Q: What is the target?

A: A TIGR01244 family sulfur transferase from Allosphingosinicella sp., possibly one domain of it.

Q: The target sequence is: MVFFRELDPQVLVADAPMRGPDMAAAAARGVTLAINNRPDHEETGQWNSLDLEEAARAAGMDYVHIPVSKEFSEDKVAALTEALLKAEGRVLMFCASGTRSTYLWALAQAKAGESPEALDRSAKRAGYSLGPLMNWLRRAGAAPE

The starting minibinder is: SKRRAFLKWFVKKFDSATASRILAFIFSELERLDEVTDEEFLEIAIEGAEKYGDVSPEDVEEIREEFKKLFSQ

Predicted structure:
Amino acid sequence: MVFFRELDPQVLVADAPMRGPDMAAAAARGVTLAINNRPDHEETGQWNSLDLEEAARAAGMDYVHIPVSKEFSEDKVAALTEALLKAEGRVLMFCASGTRSTYLWALAQAKAGESPEALDRSAKRAGYSLGPLMNWLRRAGAAPE
Amino acid sequence: SKRRAFLKWFVKKFDSATASRILAFIFSELERLDEVTDEEFLEIAIEGAEKYGDVSPEDVEEIREEFKKLFSQ
């Protein structure tokens, strides 16, 4: 069972792996863009990006695949930032547990000028801790690992 | 923030791949340069647009005018 956690008024994060049928629930929450942060083939039985894209579009949402694993490269941070700046509705981000999506969100927002402490408070309200990332966020968007 | 409002307007001038490339350039320059003024931020954004965005002098002037609107408030 997946729940959508609010990181901020625009951005929701899924707290479990997304499946095709879950996309309709996201659309019902006002989501117009799904951002998949999970690399394909991480887990047996995982829905791959192509099938998730088909399901998102069938539910009336746009879809972007920005996979992250252990590196949060500047290209991925910039891609997320662009997507968030252009989106006109709510955005759903997802990976396996929502942690990587939350980290990428925090990096993008910090580079756009948000306070690391405010981001941590928002993440905590959604059930995520930015503690492991805080030194990175404070360096004002220092290069990802 | 005024920088975020500017970036929101700015990215709409380009397709997604180009906008992402320009943002990566801007973020790399902001990290390399300590404490950038808003006018330096504008010049970095224009440099990125010129390098990757195929902008005309008219496009550059439009970018400067929007910056003035947003940062004069």

Where does it sit?

A: On a mostly helical patch spanning the target's E74 to K86 and Q109 to E114, with R139 nearby. The binder faces it with its first two helices. All structures and binding effects here are computed, not measured.

Q: Is S20T a favourable substitution?

A: Yes, it is predicted to be favourable. In binder helix 2, serine only grazes the target's A78, A79 and E82. Threonine nestles against both alanines, its extra methyl probably filling space over their small side chains. This mutant becomes the parent, the best design so far, on which the next is built and judged.

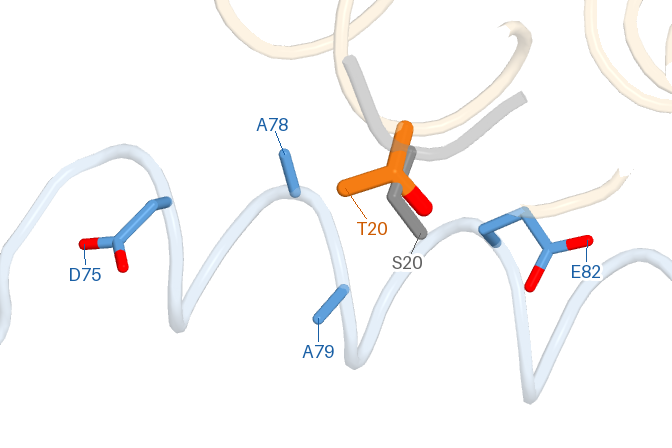
S20T near target D75, A78, A79 and E82, with the old side chain gray, the new one orange and target residues blue. Only one of the repeated predictions is pictured each time, with dashes for its possible hydrogen bonds; the description keeps to bonds found in a majority of the models.

Q: Weaker or stronger with R4L?

A: Much weaker, by prediction. Arginine in binder helix 1 lies against the target's L85, A112 and E114, and hydrogen-bonds to Q109 and the A112 backbone. Leucine loses both bonds and hardly reaches the surface, suggesting that this position needs length and a polar tip.

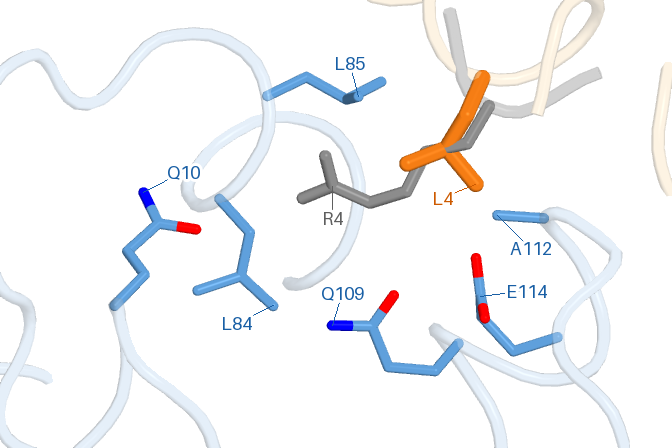
R4L near target Q10, L84, L85, Q109, A112 and E114.

Q: F14E+L23T: keep or toss?

A: Toss; predicted binding is far worse, with no reliable placement on the target. The parent's loop residue F14 bonds through its backbone to target K86, while its L23 covers target A78, T81 and E82. Threonine may be too small and polar for that patch, but either substitution could be responsible.

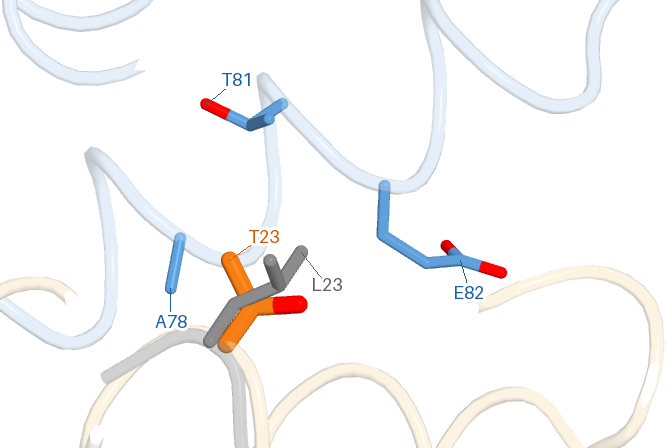
L23T near target A78, T81 and E82.

Q: Is binding preserved in R4K+S16A?

A: Preserved and improved, as modelled. Lysine, also long and positive, retains the contact with target L85 and the bond to Q109. Alanine gives up serine's hydrogen bonds to target E82 and K86, while binder V11 gains a backbone bond to K86. Neither substitution can be credited alone, and both enter the parent.

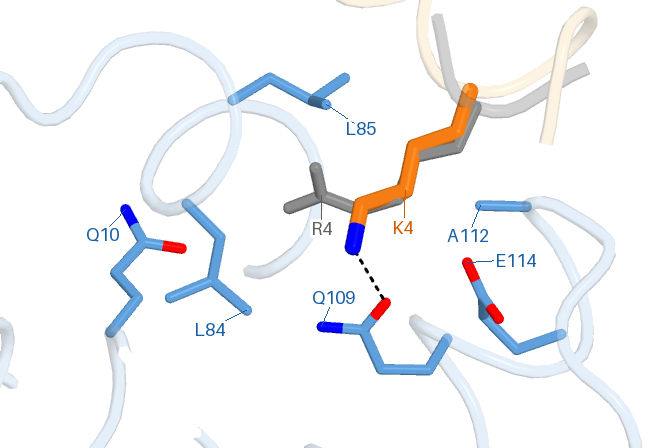
R4K near target Q10, L84, L85, Q109, A112 and E114.

Q: With F14L+L23I+A24K, does the binder hold on any differently?

A: Yes, it is predicted to lose hold badly, and its position becomes uncertain. Isoleucine's branching may fit poorly where binder L23 rests. Lysine may crowd the spot where binder A24 skims target E74, D75 and A78, despite the attractive charges. The loss of F14 could also matter.

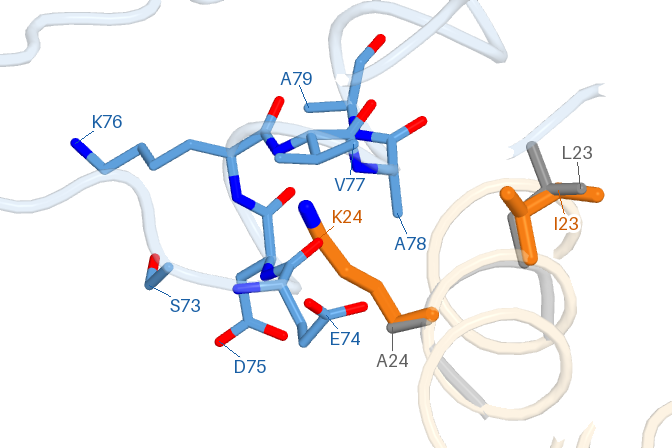
L23I+A24K laid onto the earlier design's pose, near target S73 through A79.

Q: Is K8Y+F27N favourable?

A: No, the prediction is strongly unfavourable, with no trustworthy docking. Binder K8 only brushes target L85, but the F27 ring spans target V77, A78, T81 and K111. Replacing that broad nonpolar contact with a small amide is the likelier cause, though tyrosine may contribute.

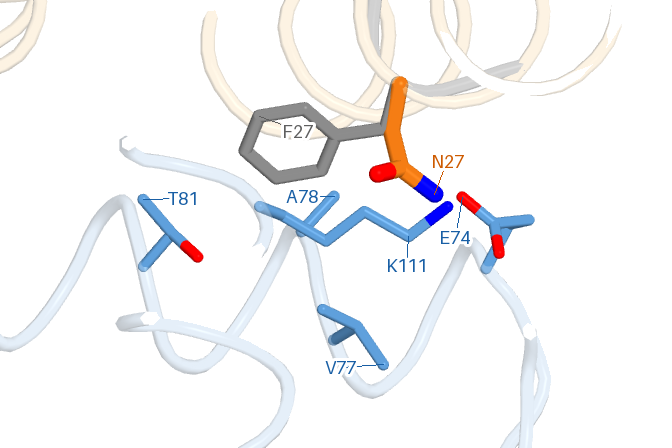
F27N laid onto the earlier design's pose, near target E74, V77, A78, T81 and K111.

Q: Weaker or stronger with S1V+A24P?

A: Far weaker in the prediction, which finds no dependable arrangement. Binder S1 hydrogen-bonds to the backbone of target A112, and valine has no hydroxyl to offer. Proline may also distort helix 2 between the contacting residues L23 and F27.

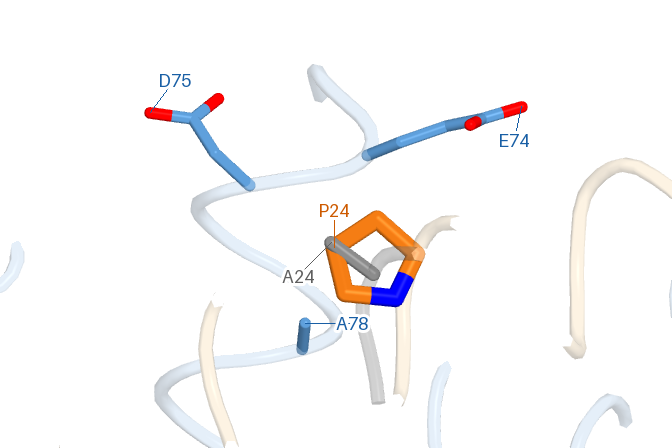
A24P near target E74, D75 and A78.

Q: Keep or toss A19L+E31Q?

A: Toss; computed binding drops sharply. Leucine adds contact with target E82, but glutamine reduces the salt bridge with target K111 to a hydrogen bond. The binder's V11 and F14 also lose their backbone bonds to K86, and T20 leaves A78. Lost charge pairing and a shifted fit are both plausible causes.

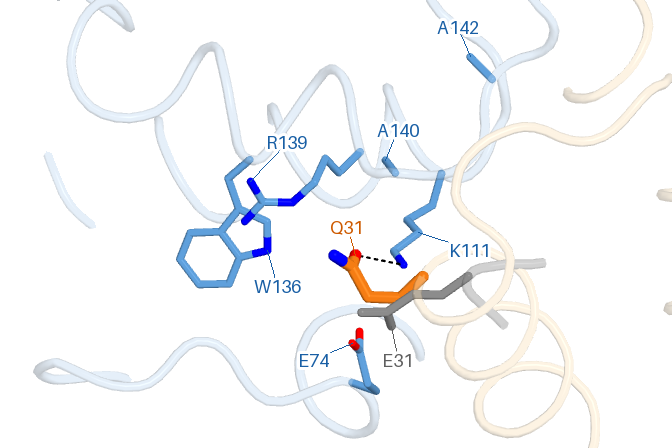
E31Q near target E74, K111, W136, R139, A140 and A142.

Q: Does E31D+F67H preserve binding?

A: Yes, and it is predicted to improve it. The shorter aspartate keeps the salt bridge to target K111, though it remains near the like-charged E74. Binder F27 now reaches E74 too. Position 67, in helix 4, has no lasting target contact with either residue. The source of the gain is unresolved, and both substitutions are carried forward.

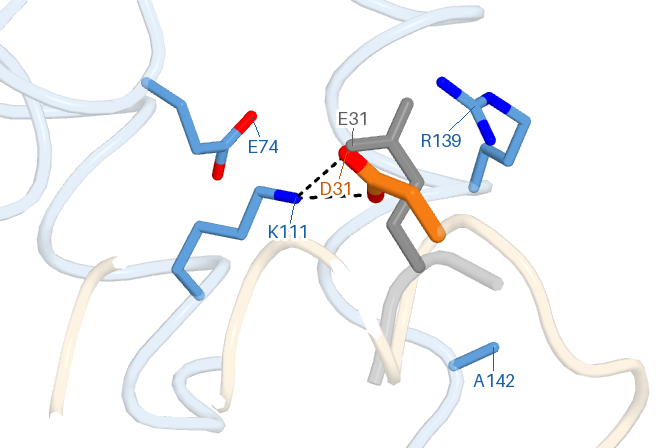
E31D near target E74, K111, R139 and A142.

Q: Does F27L change the binder's hold?

A: Yes, the modelled hold is far poorer, with no convincing placement. The parent's ring covers target E74, V77, A78, T81 and K111, and its backbone bonds to K111. Leucine is nonpolar too, so the ring's size and flat shape appear to matter.

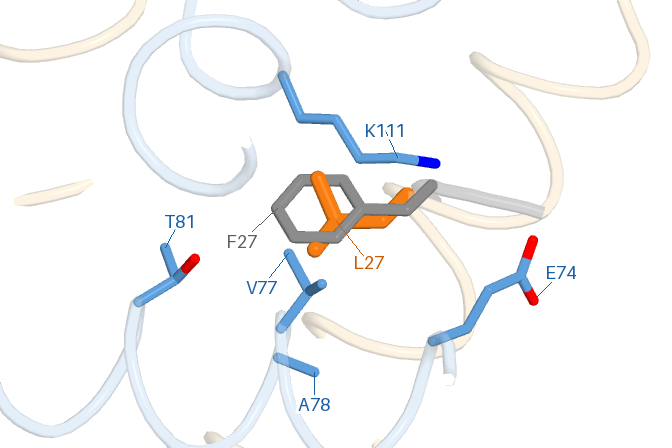
F27L near target E74, V77, A78, T81 and K111.

Q: Is A19N+S28K+L30M a favourable change?

A: Favourable, by prediction, and all three join the parent. Alanine only skirts target E82 and K86, whereas asparagine rests against E82 and hydrogen-bonds to it. Binder positions 28 and 30 remain at the fringes of target E74 and K111, respectively. The new bond is a plausible explanation, though no mutant isolates it.

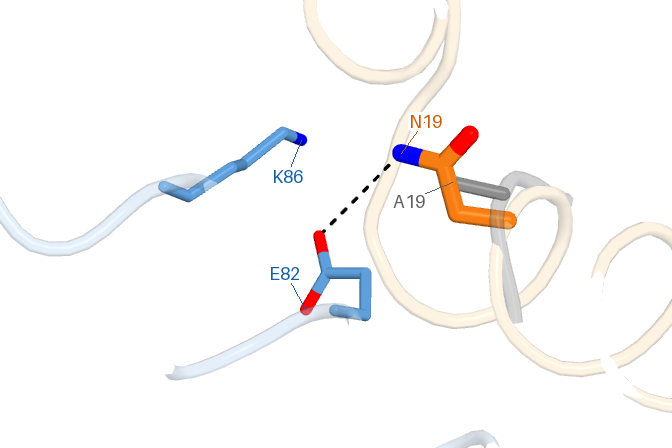
A19N near target E82 and K86.

Q: S1H+K4V: weaker or stronger?

A: Much weaker, as computed. Histidine trades serine's bond to the target's A112 backbone for one to E114. Valine touches only A112, losing lysine's contact with L85, its hydrogen bonds, and the salt bridge to E114 it has in this parent. As with R4L, a shorter nonpolar residue seems ill suited, though histidine may share the blame.

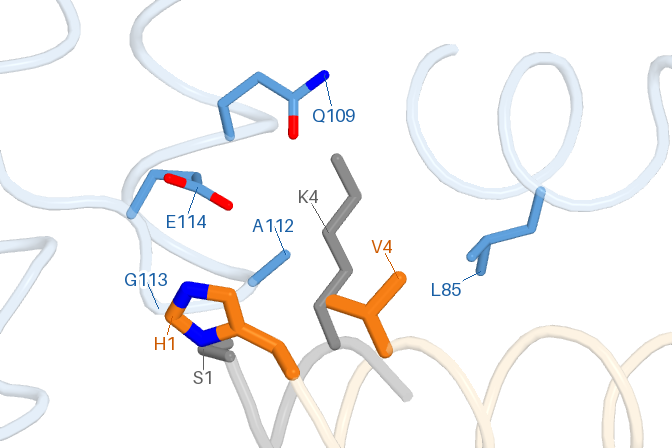
S1H+K4V near target L85, Q109, A112, G113 and E114.

Q: And S1E+K12S, keep or toss?

A: Toss; binding is expected to worsen greatly. Glutamate loses the bond to target A112 and scarcely meets G113, perhaps repelled by nearby E114. Binder K4 loses its close fit against A112 and E114, and K12S removes a faint contact with target K86.

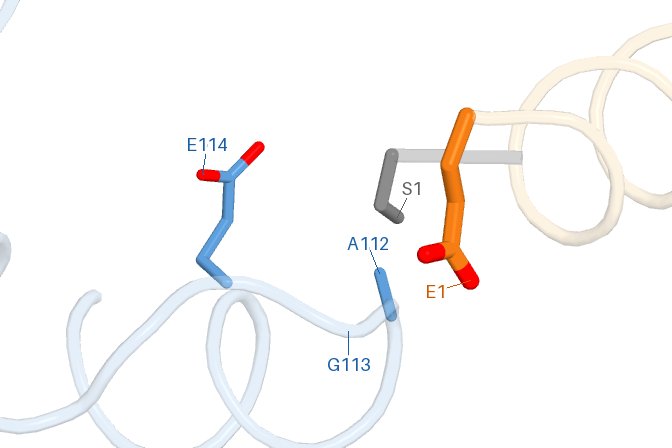
S1E near target A112, G113 and E114.

Q: Is binding preserved with S1K alone?

A: No, predicted binding is reduced. Lysine still touches target G113 but loses the bond to A112. Binder K4 and L7 lose contacts with A112 as well. With either charge, then, this end seems to sit less snugly than with a small hydroxyl.

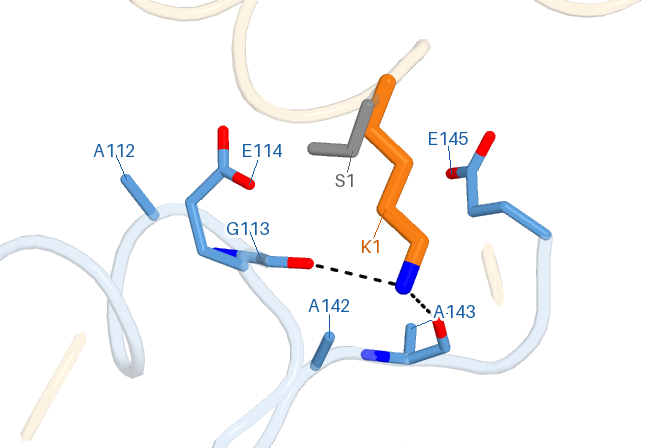
S1K near target A112, G113, E114, A142, A143 and E145.

Q: Does the binder hold on differently with F41L?

A: Not really; the prediction is about the same. Neither residue makes a steady target contact from helix 3. Binder R3 gains a contact with target A112 without evident benefit, and the parent keeps F41.

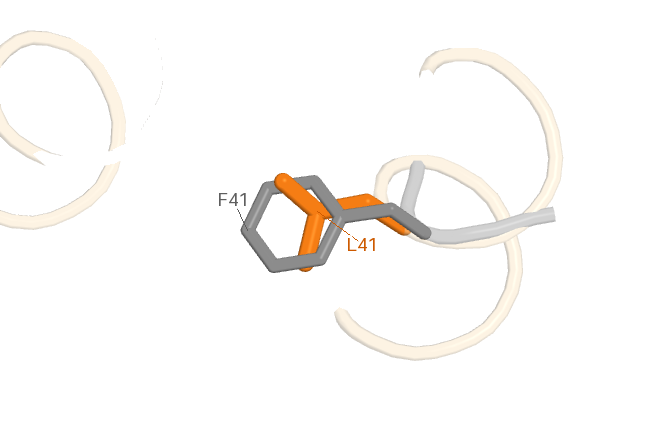
F41L, with no target residue close enough to be drawn.

Q: Is I22V+D34P+E43R favourable?

A: No, it is predicted to be very unfavourable. None of these binder positions, in helix 2, a loop and helix 3, steadily touches the target before or after. Yet binder K4 loses its fit against target E114, and T20 against A78. A change in the binder's shape is possible, but direct contacts do not explain the drop.

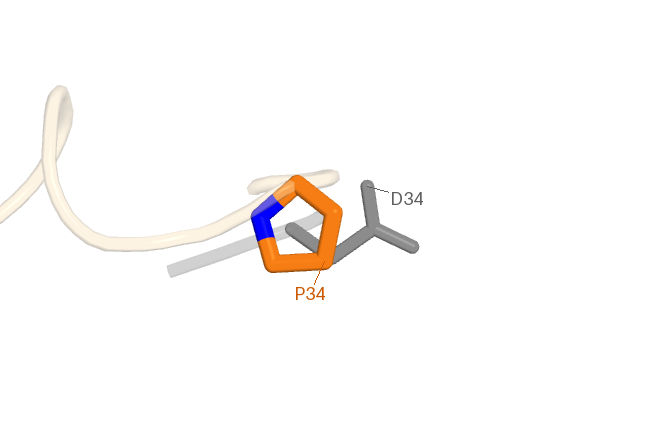
D34P, with no target residue close enough to be drawn.

Q: Which design is best overall?

A: The one carrying R4K+S16A+A19N+T20 in place of S20, together with S28K+L30M+E31D+F67H. It is predicted to bind far better than the start, with a confidently modelled interface.

Its sequence is: SKRKAFLKWFVKKFDAATNTRILAFIFKEMDRLDEVTDEEFLEIAIEGAEKYGDVSPEDVEEIREEHKKLFSQ

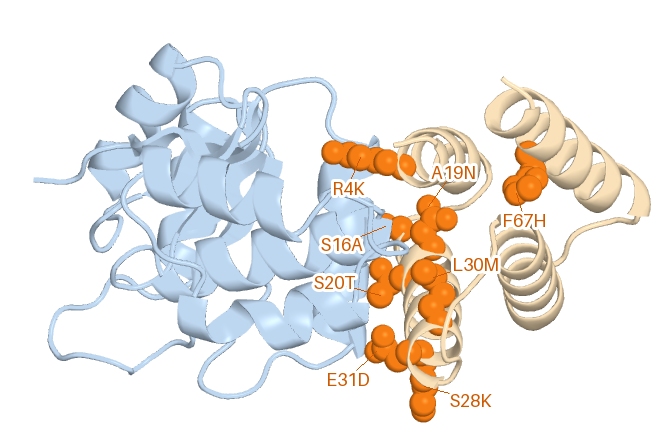
The whole final complex, with the target pale blue, the binder pale orange and side chains that differ from the start as orange spheres.

Q: What does this target want from a binder?

A: The predictions favor a nonpolar strip on binder helix 2: T20 over target A78 and A79, L23 over A78, T81 and E82, and the F27 ring reaching from E74 to K111. Polar partners flank it, with N19 bonding to target E82 and an acid at 31 pairing with K111, though support for these and for L23 comes from combined substitutions.

At the binder's N-terminal end, they favor serine at 1 for the target's A112 backbone and a long, positive residue at 4 for Q109 and E114. The binder's L7 and V11 add nonpolar contact with target A112 and L85, and the F14 backbone bonds to K86.

They disfavor smaller side chains at 27, nonpolar ones at 4 and charged ones at 1. More tentatively, they argue against replacing L23, putting lysine or proline at 24, or neutralizing 31. Even substitutions away from the interface can carry a large predicted cost.